# Substitutions in a minibinder against the Blastocystis hominis 20 kDa chaperonin

A phenylalanine near the target's N-terminus marked the binding site, where a hydrophobic helical segment met strands bearing both aliphatic and charged side chains. The target was the chloroplastic 20 kDa chaperonin of Blastocystis hominis, or possibly one domain of it, and the binder was an 83-residue, three-helix protein. All structures and binding effects described here were computed, not measured.

Target sequence: MVIVSTLFIPFADRVLLKKVIPVAKSVGGILLPEDSVPTRNECEVIAVGPGKYAENGNLIPCSVKKGDRVLVPGFGGDHIKINNEDYLVFNNNDIIGIFQ

Starting binder: SMSLKQVVLNGTTMVLVTEYNLEKGEPEAARNIARDGLDMVNDGLDDAAKDPNADPDDVRMLKLSKQFLQALLKQARAEIAAQ

Computed backbone of the complex, before any changes:
Amino acid sequence: MVIVSTLFIPFADRVLLKKVIPVAKSVGGILLPEDSVPTRNECEVIAVGPGKYAENGNLIPCSVKKGDRVLVPGFGGDHIKINNEDYLVFNNNDIIGIFQ
Amino acid sequence: SMSLKQVVLNGTTMVLVTEYNLEKGEPEAARNIARDGLDMVNDGLDDAAKDPNADPDDVRMLKLSKQFLQALLKQARAEIAAQ
Repeated sequence: MVIVSTLFIPFADRVLLKKVIPVAKSVGGILLPEDSVPTRNECEVIAVGPGKYAENGNLIPCSVKKGDRVLVPGFGGDHIKINNEDYLVFNNNDIIGIFQ
Repeated sequence: SMSLKQVVLNGTTMVLVTEYNLEKGEPEAARNIARDGLDMVNDGLDDAAKDPNADPDDVRMLKLSKQFLQALLKQARAEIAAQ
């Protein structure tokens, strides 16, 4: 289903993110439970707002796109729990970088 | 206790998260999220109906979110039934 662009307007230059859950790591053939692996500030971009208008009136779109793997600060952003999973909302400019 | 504008933002977020869960093949999660989103959006619309200062653009956005959540809930239920 296609999300209508009008529905996206409240997001402006915000980006909806979901933290990447660490997979259990094998060290010497021993699998570690996910709860024992430190959480990183690596996120998947789920959705991006349409952007923010510049002083000259042009729309500056977000620099990230749906599906990107990104790094965010360990602080800030809005944290939203939905169905016992944590989601994050950051402004585009607060995202540290994009993983290649 | 959420403002109407916060309900609008959260409603849009719930639509996007529901769609994300359907795209990744998790229709049970999508169903749960869509039901919770509809409860929240309906509560917001009920509150707005009592508030003479409610911004009509916010009401319009909530009604739109409601339409999407209803459609996504129907899709999630169909995918669960097809399993």

Binder helix 1 lay across this phenylalanine, Phe11, and the adjoining strands. Helix 2 reached target Ile82 and Asn83, and helix 3 covered the target's N-terminal segment. Each mutant was built from and compared with the baseline, the best design up to that point.

## 1. E23M, K24G, L64M and F68L

Binder Glu23 formed a salt bridge with target Lys66, and binder Lys24 sat near target Lys18. Binder Leu64 and Phe68 rested on target Leu7, with Phe68 also covering target Met1, Ile3 and Val4. With all four replaced, the binder was predicted to bind far worse. No reliable complex emerged, and the loss could not be assigned to any one substitution. The starting design remained the baseline.

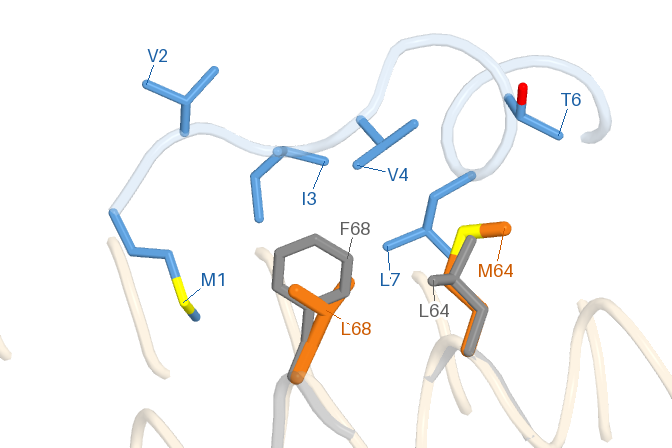
F68L and L64M overlaid on the baseline pose, with old side chains gray, new ones orange and target residues, including Ile3, Val4 and Leu7, blue. Throughout, dashed lines are the polar contacts of just the one model drawn; only those that persist from model to model count as bonds in the text.

## 2. M14L

Binder Met14, in helix 1, lay against target Ile82. After M14L, the complex was expected to form much less readily, and the substitution was dropped. The mutant could not be placed with confidence. Leucine is also hydrophobic, so methionine's reach and flexibility may have mattered.

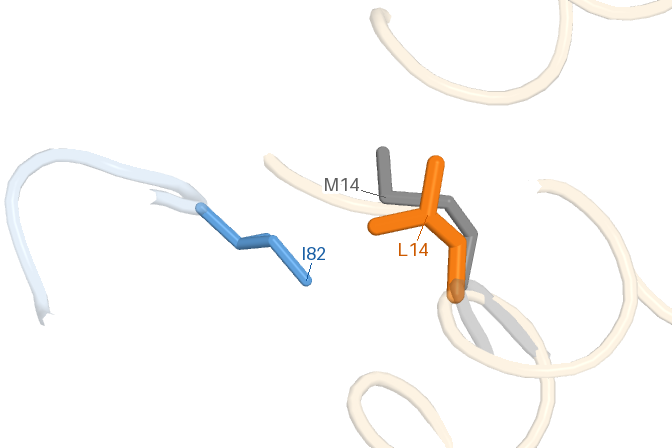
M14L overlaid on the baseline pose beside target Ile82.

## 3. L9E

Binder Leu9, in helix 1, contacted target Phe11. The computed effect of L9E was a large decrease in binding, and the baseline stood. Although no dependable structure was obtained, a carboxylate would probably be costly to bury against an aromatic face.

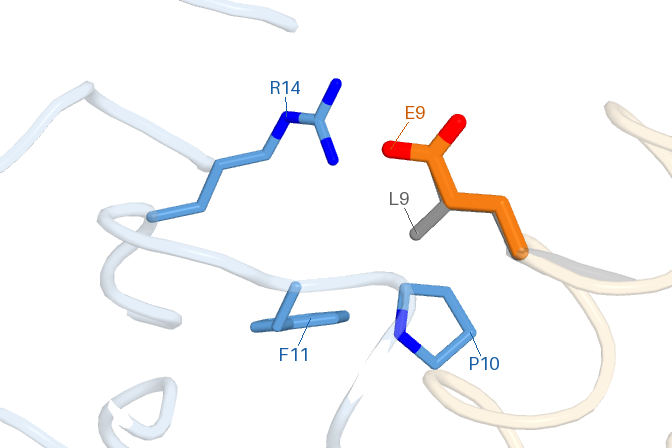
L9E overlaid on the baseline pose near target Pro10, Phe11 and Arg14.

## 4. T12N, E23R, R60M and S65E

Binder Thr12 leaned on target Leu7 and hydrogen-bonded to its backbone, while binder Glu23 paired with target Lys66. Binder Arg60 and Ser65 only grazed target Thr6 and Leu7, respectively. Together, the substitutions sharply lowered predicted affinity, and none was kept. The binding mode was unresolved. E23R would turn a salt bridge into a repulsion, but its share of the loss was not isolated.

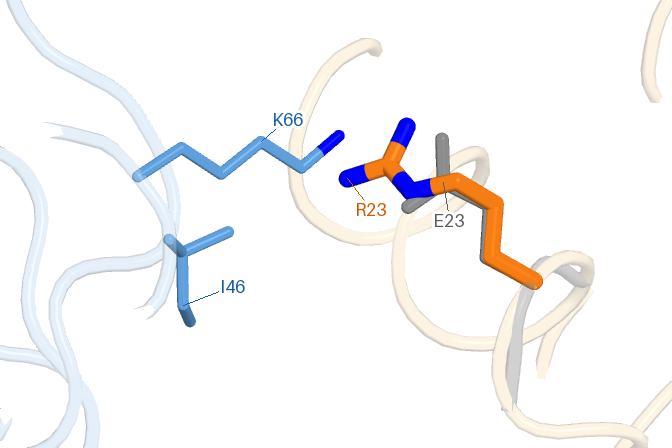
E23R overlaid on the baseline pose near target Ile46 and Lys66.

## 5. L9F, Y20L, A29I and I33R

In binder helix 1, Leu9 met target Phe11, and Tyr20 lay over target Lys18 and Ile46. In helix 2, Ala29 brushed target Asn83, and Ile33 contacted target Ile82 and Asn83. Given these substitutions, the binder was modelled as binding much worse, so the baseline was retained. Without a trustworthy complex, the four effects could not be separated.

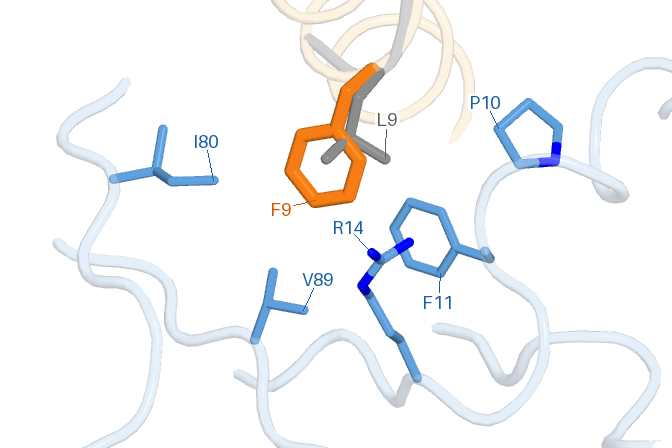
L9F overlaid on the baseline pose near target Phe11, Arg14 and Val89.

## 6. L16F, E19N, E23G and K24R

Binder Leu16 filled a pocket lined by target Ile3, Phe8, Phe11, Leu16 and Ala47. Binder Glu19 touched target Ile3, while binder Glu23 and Lys24 faced target Lys66 and Lys18, respectively. Adding this set was expected to make binding far weaker, and it was discarded. The pose was uncertain. Crowding of the pocket and loss of the Glu23 salt bridge were both possible causes.

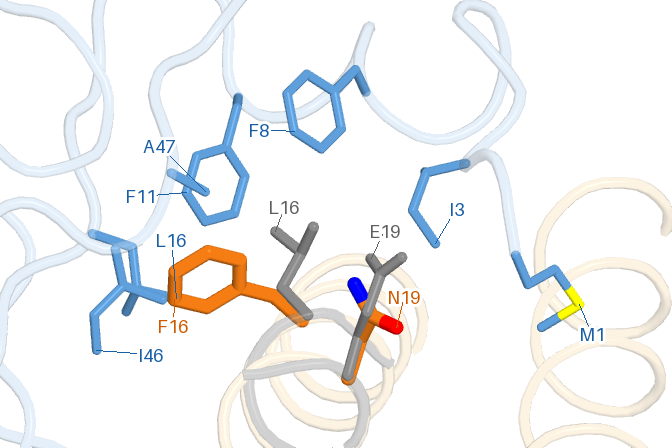
L16F and E19N overlaid on the baseline pose among target Ile3, Phe8, Phe11, Leu16 and Ala47.

## 7. K24Y

Binder Lys24, at the end of helix 1, lay near the like charge of target Lys18. With K24Y in place, predicted binding was worse, and the baseline was unchanged. The tyrosine found no lasting partner. Binder Val15 and Glu19 gained contact with target Val4, but binder Thr12, Val15 and Leu64 lost their packing against target Leu7. That loss may have outweighed any relief of repulsion.

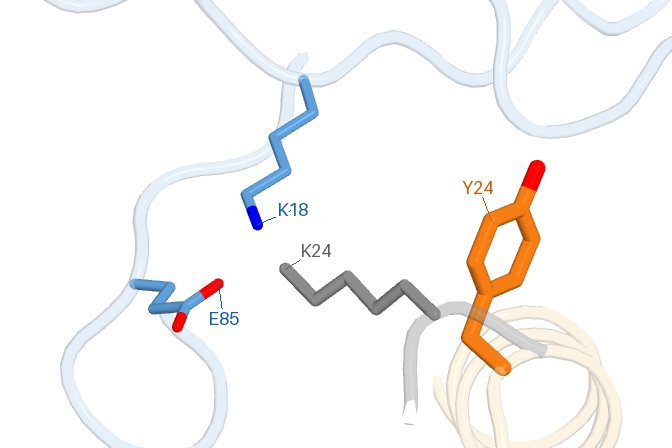
K24Y with target Lys18 and Glu85.

## 8. V15Y, E19R, S65W and L72S

Binder Val15, Glu19 and Leu72 contacted target Leu7, Ile3 and Met1, respectively, and binder Ser65 just reached target Leu7. With all four substituted, the complex was predicted to form far less readily, and the set was rejected. No clear arrangement was found. Two large aromatics may have crowded target Leu7, though neither was tested alone.

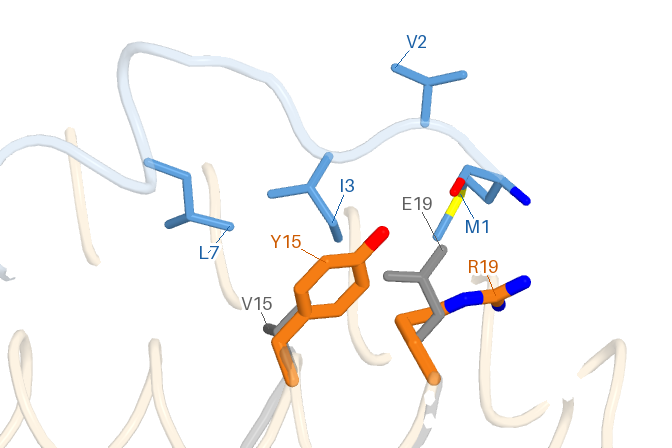
V15Y and E19R overlaid on the baseline pose near target Met1, Ile3 and Leu7.

## 9. G37A

Binder Gly37, in helix 2, had no persistent contact with the target. G37A gave a steep decrease in computed binding and was not kept. The complex was poorly defined, and interface contacts did not explain the result. The added methyl might have disturbed packing between the binder's own helices.

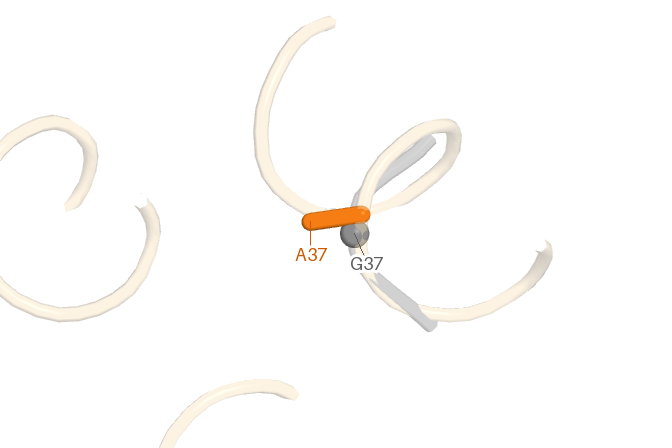
G37A overlaid on the baseline pose, with no target residue near enough to draw.

## 10. E19M

Binder Glu19, in helix 1, rested against target Ile3. Relative to the baseline, E19M greatly lowered modelled affinity, so glutamate stayed. Methionine might seem a natural neighbour for isoleucine, and with no reliable pose the cause remained unclear.

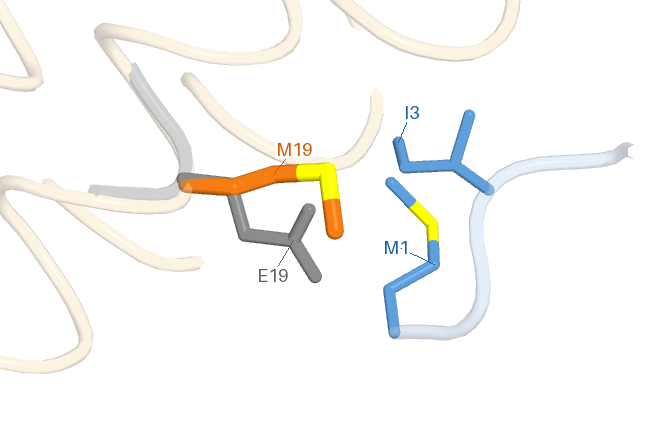
E19M overlaid on the baseline pose beside target Met1 and Ile3.

## 11. Y20Q

Binder Tyr20 covered target Lys18 and Ile46 on the strands. Given Y20Q, the binder was expected to bind far worse, and tyrosine was retained. The new contacts could not be determined, but glutamine probably lacked the broad, flat surface needed to cover these side chains.

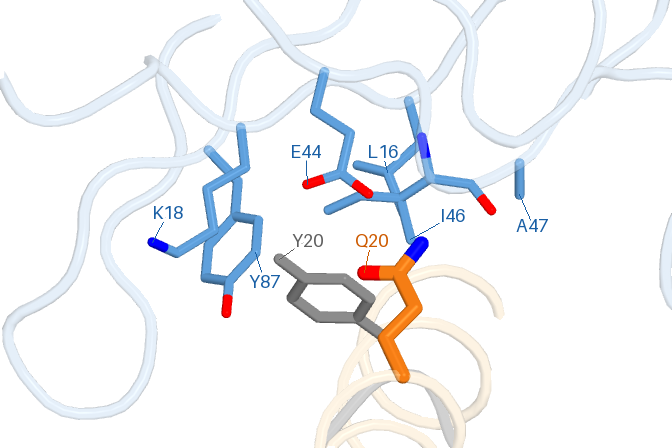
Y20Q overlaid on the baseline pose near target Lys18, Glu44, Ile46 and Tyr87.

## 12. N32A

Binder Asn32, in helix 2, made only glancing contact with target Asn83. Introducing N32A was predicted to make binding much weaker, and the baseline held. The mutant had no well-defined placement, and so marginal a contact did not account for so large a loss.

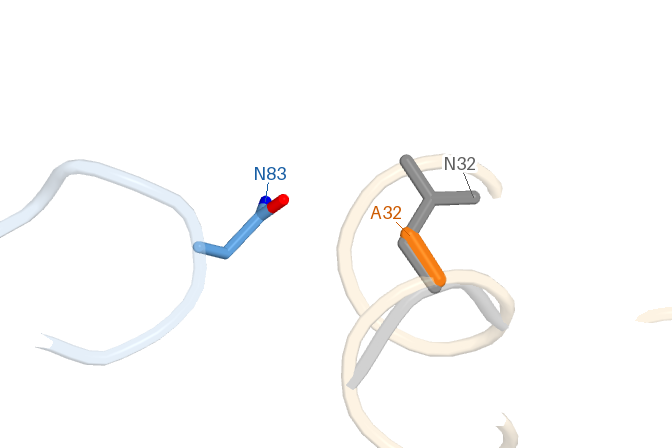
N32A overlaid on the baseline pose beside target Asn83.

## 13. L16E

Binder Leu16 occupied the hydrophobic pocket around target Phe8 and Phe11. With L16E in place, modelled binding was far worse, and leucine was kept. No credible complex resulted, plausibly because glutamate would have to shed water without finding a countercharge.

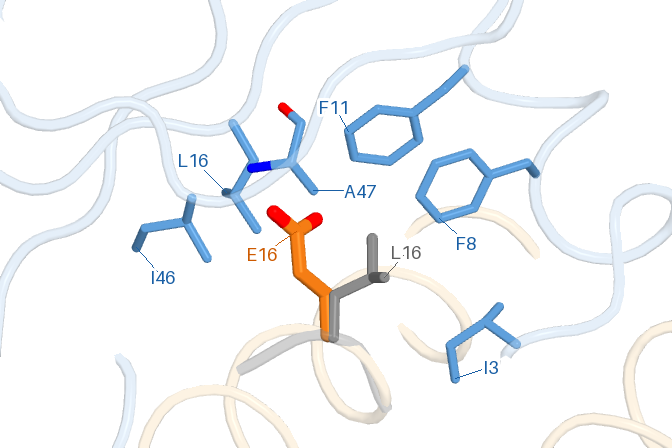
L16E overlaid on the baseline pose among target Phe8, Phe11, Leu16 and Ala47.

## 14. L9F

Binder Leu9, the neighbour of target Phe11, was changed to phenylalanine, this time alone. The complex was predicted to form more readily, and this mutant became the baseline. Phe9 kept the Phe11 contact and extended to target Arg14 and Val89, while binder Phe68 lost touch with target Leu7. The larger ring probably helped by covering more of the strands. The loss in mutant 5 thus appeared to depend on its other substitutions.

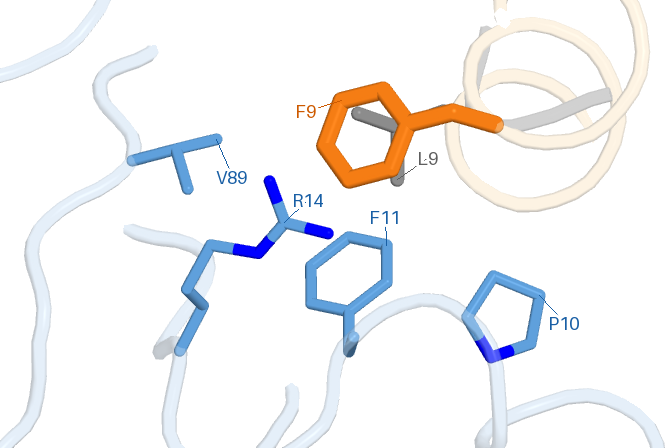
L9F with target Pro10, Phe11, Arg14 and Val89.

## 15. K24E

In the new baseline, binder Lys24 formed a salt bridge with target Glu44. The computed change for K24E was a large decrease in binding, and the mutant was set aside. Glu24 made no stable contact, and the binder shifted. Its Glu19 gained hydrogen bonds to the backbone of target Val4 and Ser5, but its Thr12 lost the bond to target Leu7. Binder Met61 and Phe68 left target Pro10 and Met1, respectively. Breaking the salt bridge may have unsettled the pose in this background.

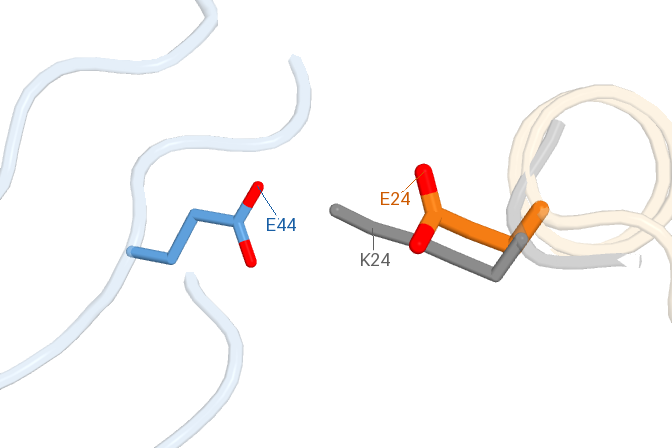
K24E with target Glu44.

## 16. F68P

Binder Phe68, in helix 3, covered target Met1, Ile3 and Val4. F68P neither raised nor lowered predicted affinity appreciably and was not adopted. In a shifted pose, Pro68 met target Val4 and Phe8, binder Asn10 and Thr13 reached target Ile80, and binder Gln75 reached target Val2. Binder Phe9 parted from target Phe11, and binder Thr12 from target Leu7. Gains and losses may have cancelled, despite proline's tendency to distort helices.

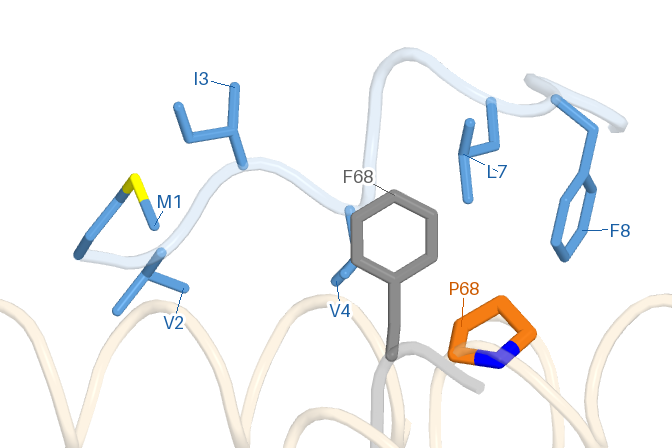
F68P with target Met1, Ile3, Val4 and Phe8.

## 17. T13V, N21K, K24E and S65I

Binder Thr13 lay loosely among target Phe11, Leu16, Ile80 and Ile82. Binder Asn21 hydrogen-bonded to target Tyr87, binder Lys24 paired with target Glu44, and binder Ser65 skimmed target Leu7. Given these substitutions, the binder was expected to bind better, and all four entered the baseline.

Val13 settled against target Leu16 and Ile80, and Ile65 against target Leu7. Lys21 formed a salt bridge with target Glu85, though close to target Lys18, and Glu24 had no steady partner. Binder Phe9, Asn10 and Phe68 gained contact with target Asp78, Ile80 and Leu7, respectively. Binder Phe9 and Thr12 lost contact with target Phe11, and Thr12 lost its bond to the target backbone. Added hydrophobic packing and the new ion pair may have compensated for K24E, which was unfavorable alone, but no single substitution could be credited.

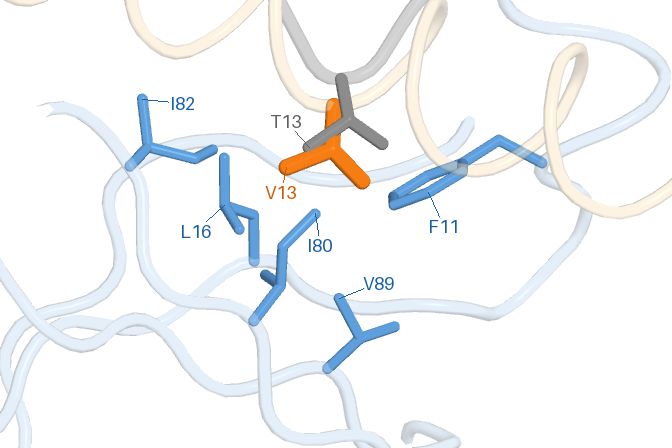
T13V with target Phe11, Leu16, Ile80 and Ile82.

## 18. Q67R

Binder Gln67, in helix 3, did not consistently touch the target. Adding Q67R made essentially no difference to predicted binding, and it was not carried forward. Arginine likewise found no partner, which probably explained the tolerance.

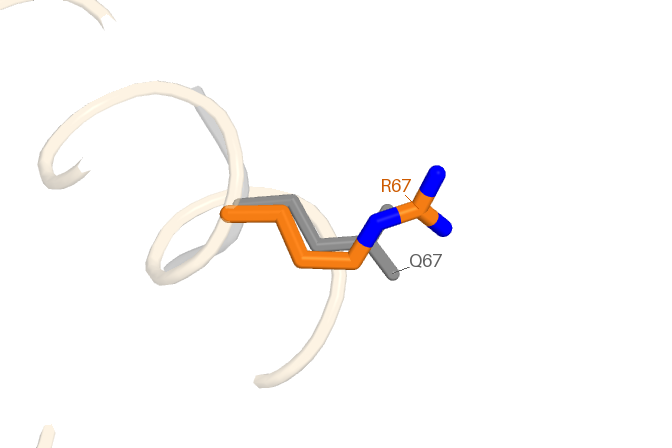
Q67R, with no target residue near enough to draw.

## 19. L16H

Binder Leu16 sat among target Phe8, Phe11, Leu16 and Ala47. With L16H in place, the binder was predicted to bind worse, and the baseline stood. Histidine retained only target Phe11 and Ala47. Binder Thr12 regained target Phe11, but binder Asn10 and Met14 lost target Ile80 and Ile82, respectively, and binder Glu26 approached the like charge of target Glu85. The polar ring probably fitted this nonpolar pocket less well than leucine.

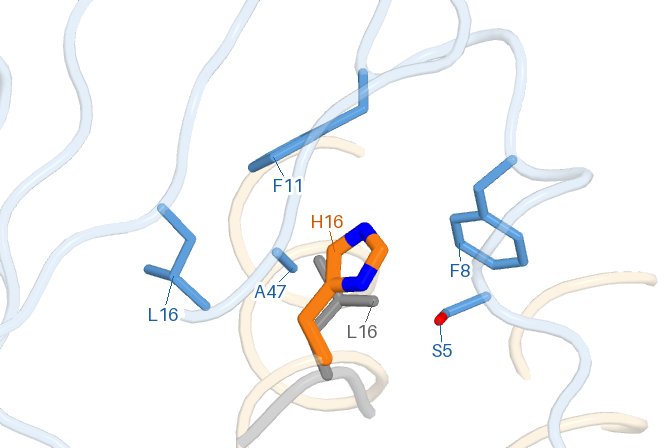
L16H with target Phe8, Phe11, Leu16 and Ala47.

## Final design and preferences of the site

The best design was mutant 17, which carried L9F, T13V, N21K, K24E and S65I. It was predicted to bind far better than the starting design, with a confidently modelled interface.

Final binder: SMSLKQVVFNGTVMVLVTEYKLEEGEPEAARNIARDGLDMVNDGLDDAAKDPNADPDDVRMLKLIKQFLQALLKQARAEIAAQ

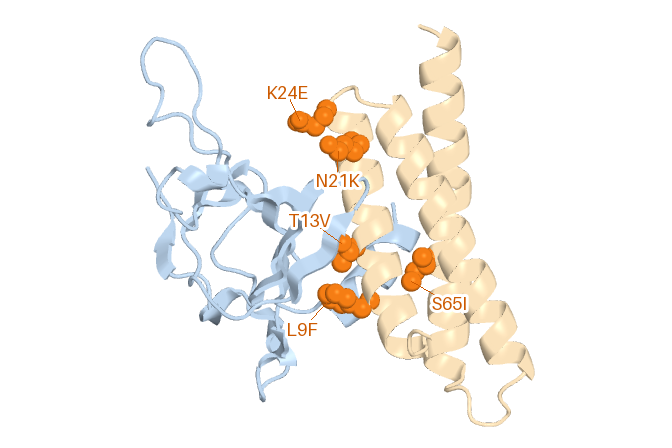
The final complex, with the target pale blue, the binder pale orange and side chains that differ from the start as orange spheres.

The predictions favored a hydrophobic face on binder helix 1, centred on leucine at position 16 in the pocket by target Phe8 and Phe11. Around it, they favored phenylalanine at 9 over target Arg14 and Val89, methionine at 14 against target Ile82, and tyrosine at 20 across target Lys18 and Ile46. Binder Val13, Lys21 and Ile65 were supported only as part of a group, supplying aliphatic contacts to target Leu16, Ile80 and Leu7 and a countercharge to target Glu85. The best model also kept target Leu7 covered by helices 1 and 3, and binder Glu23 paired with target Lys66.

The predictions disfavored glutamate at binder position 9, glutamate or histidine at 16, leucine at 14 and glutamine at 20. E19M, N32A and G37A were also costly, for reasons the contacts did not reveal, and replacing binder Lys24 was tolerated only alongside other substitutions.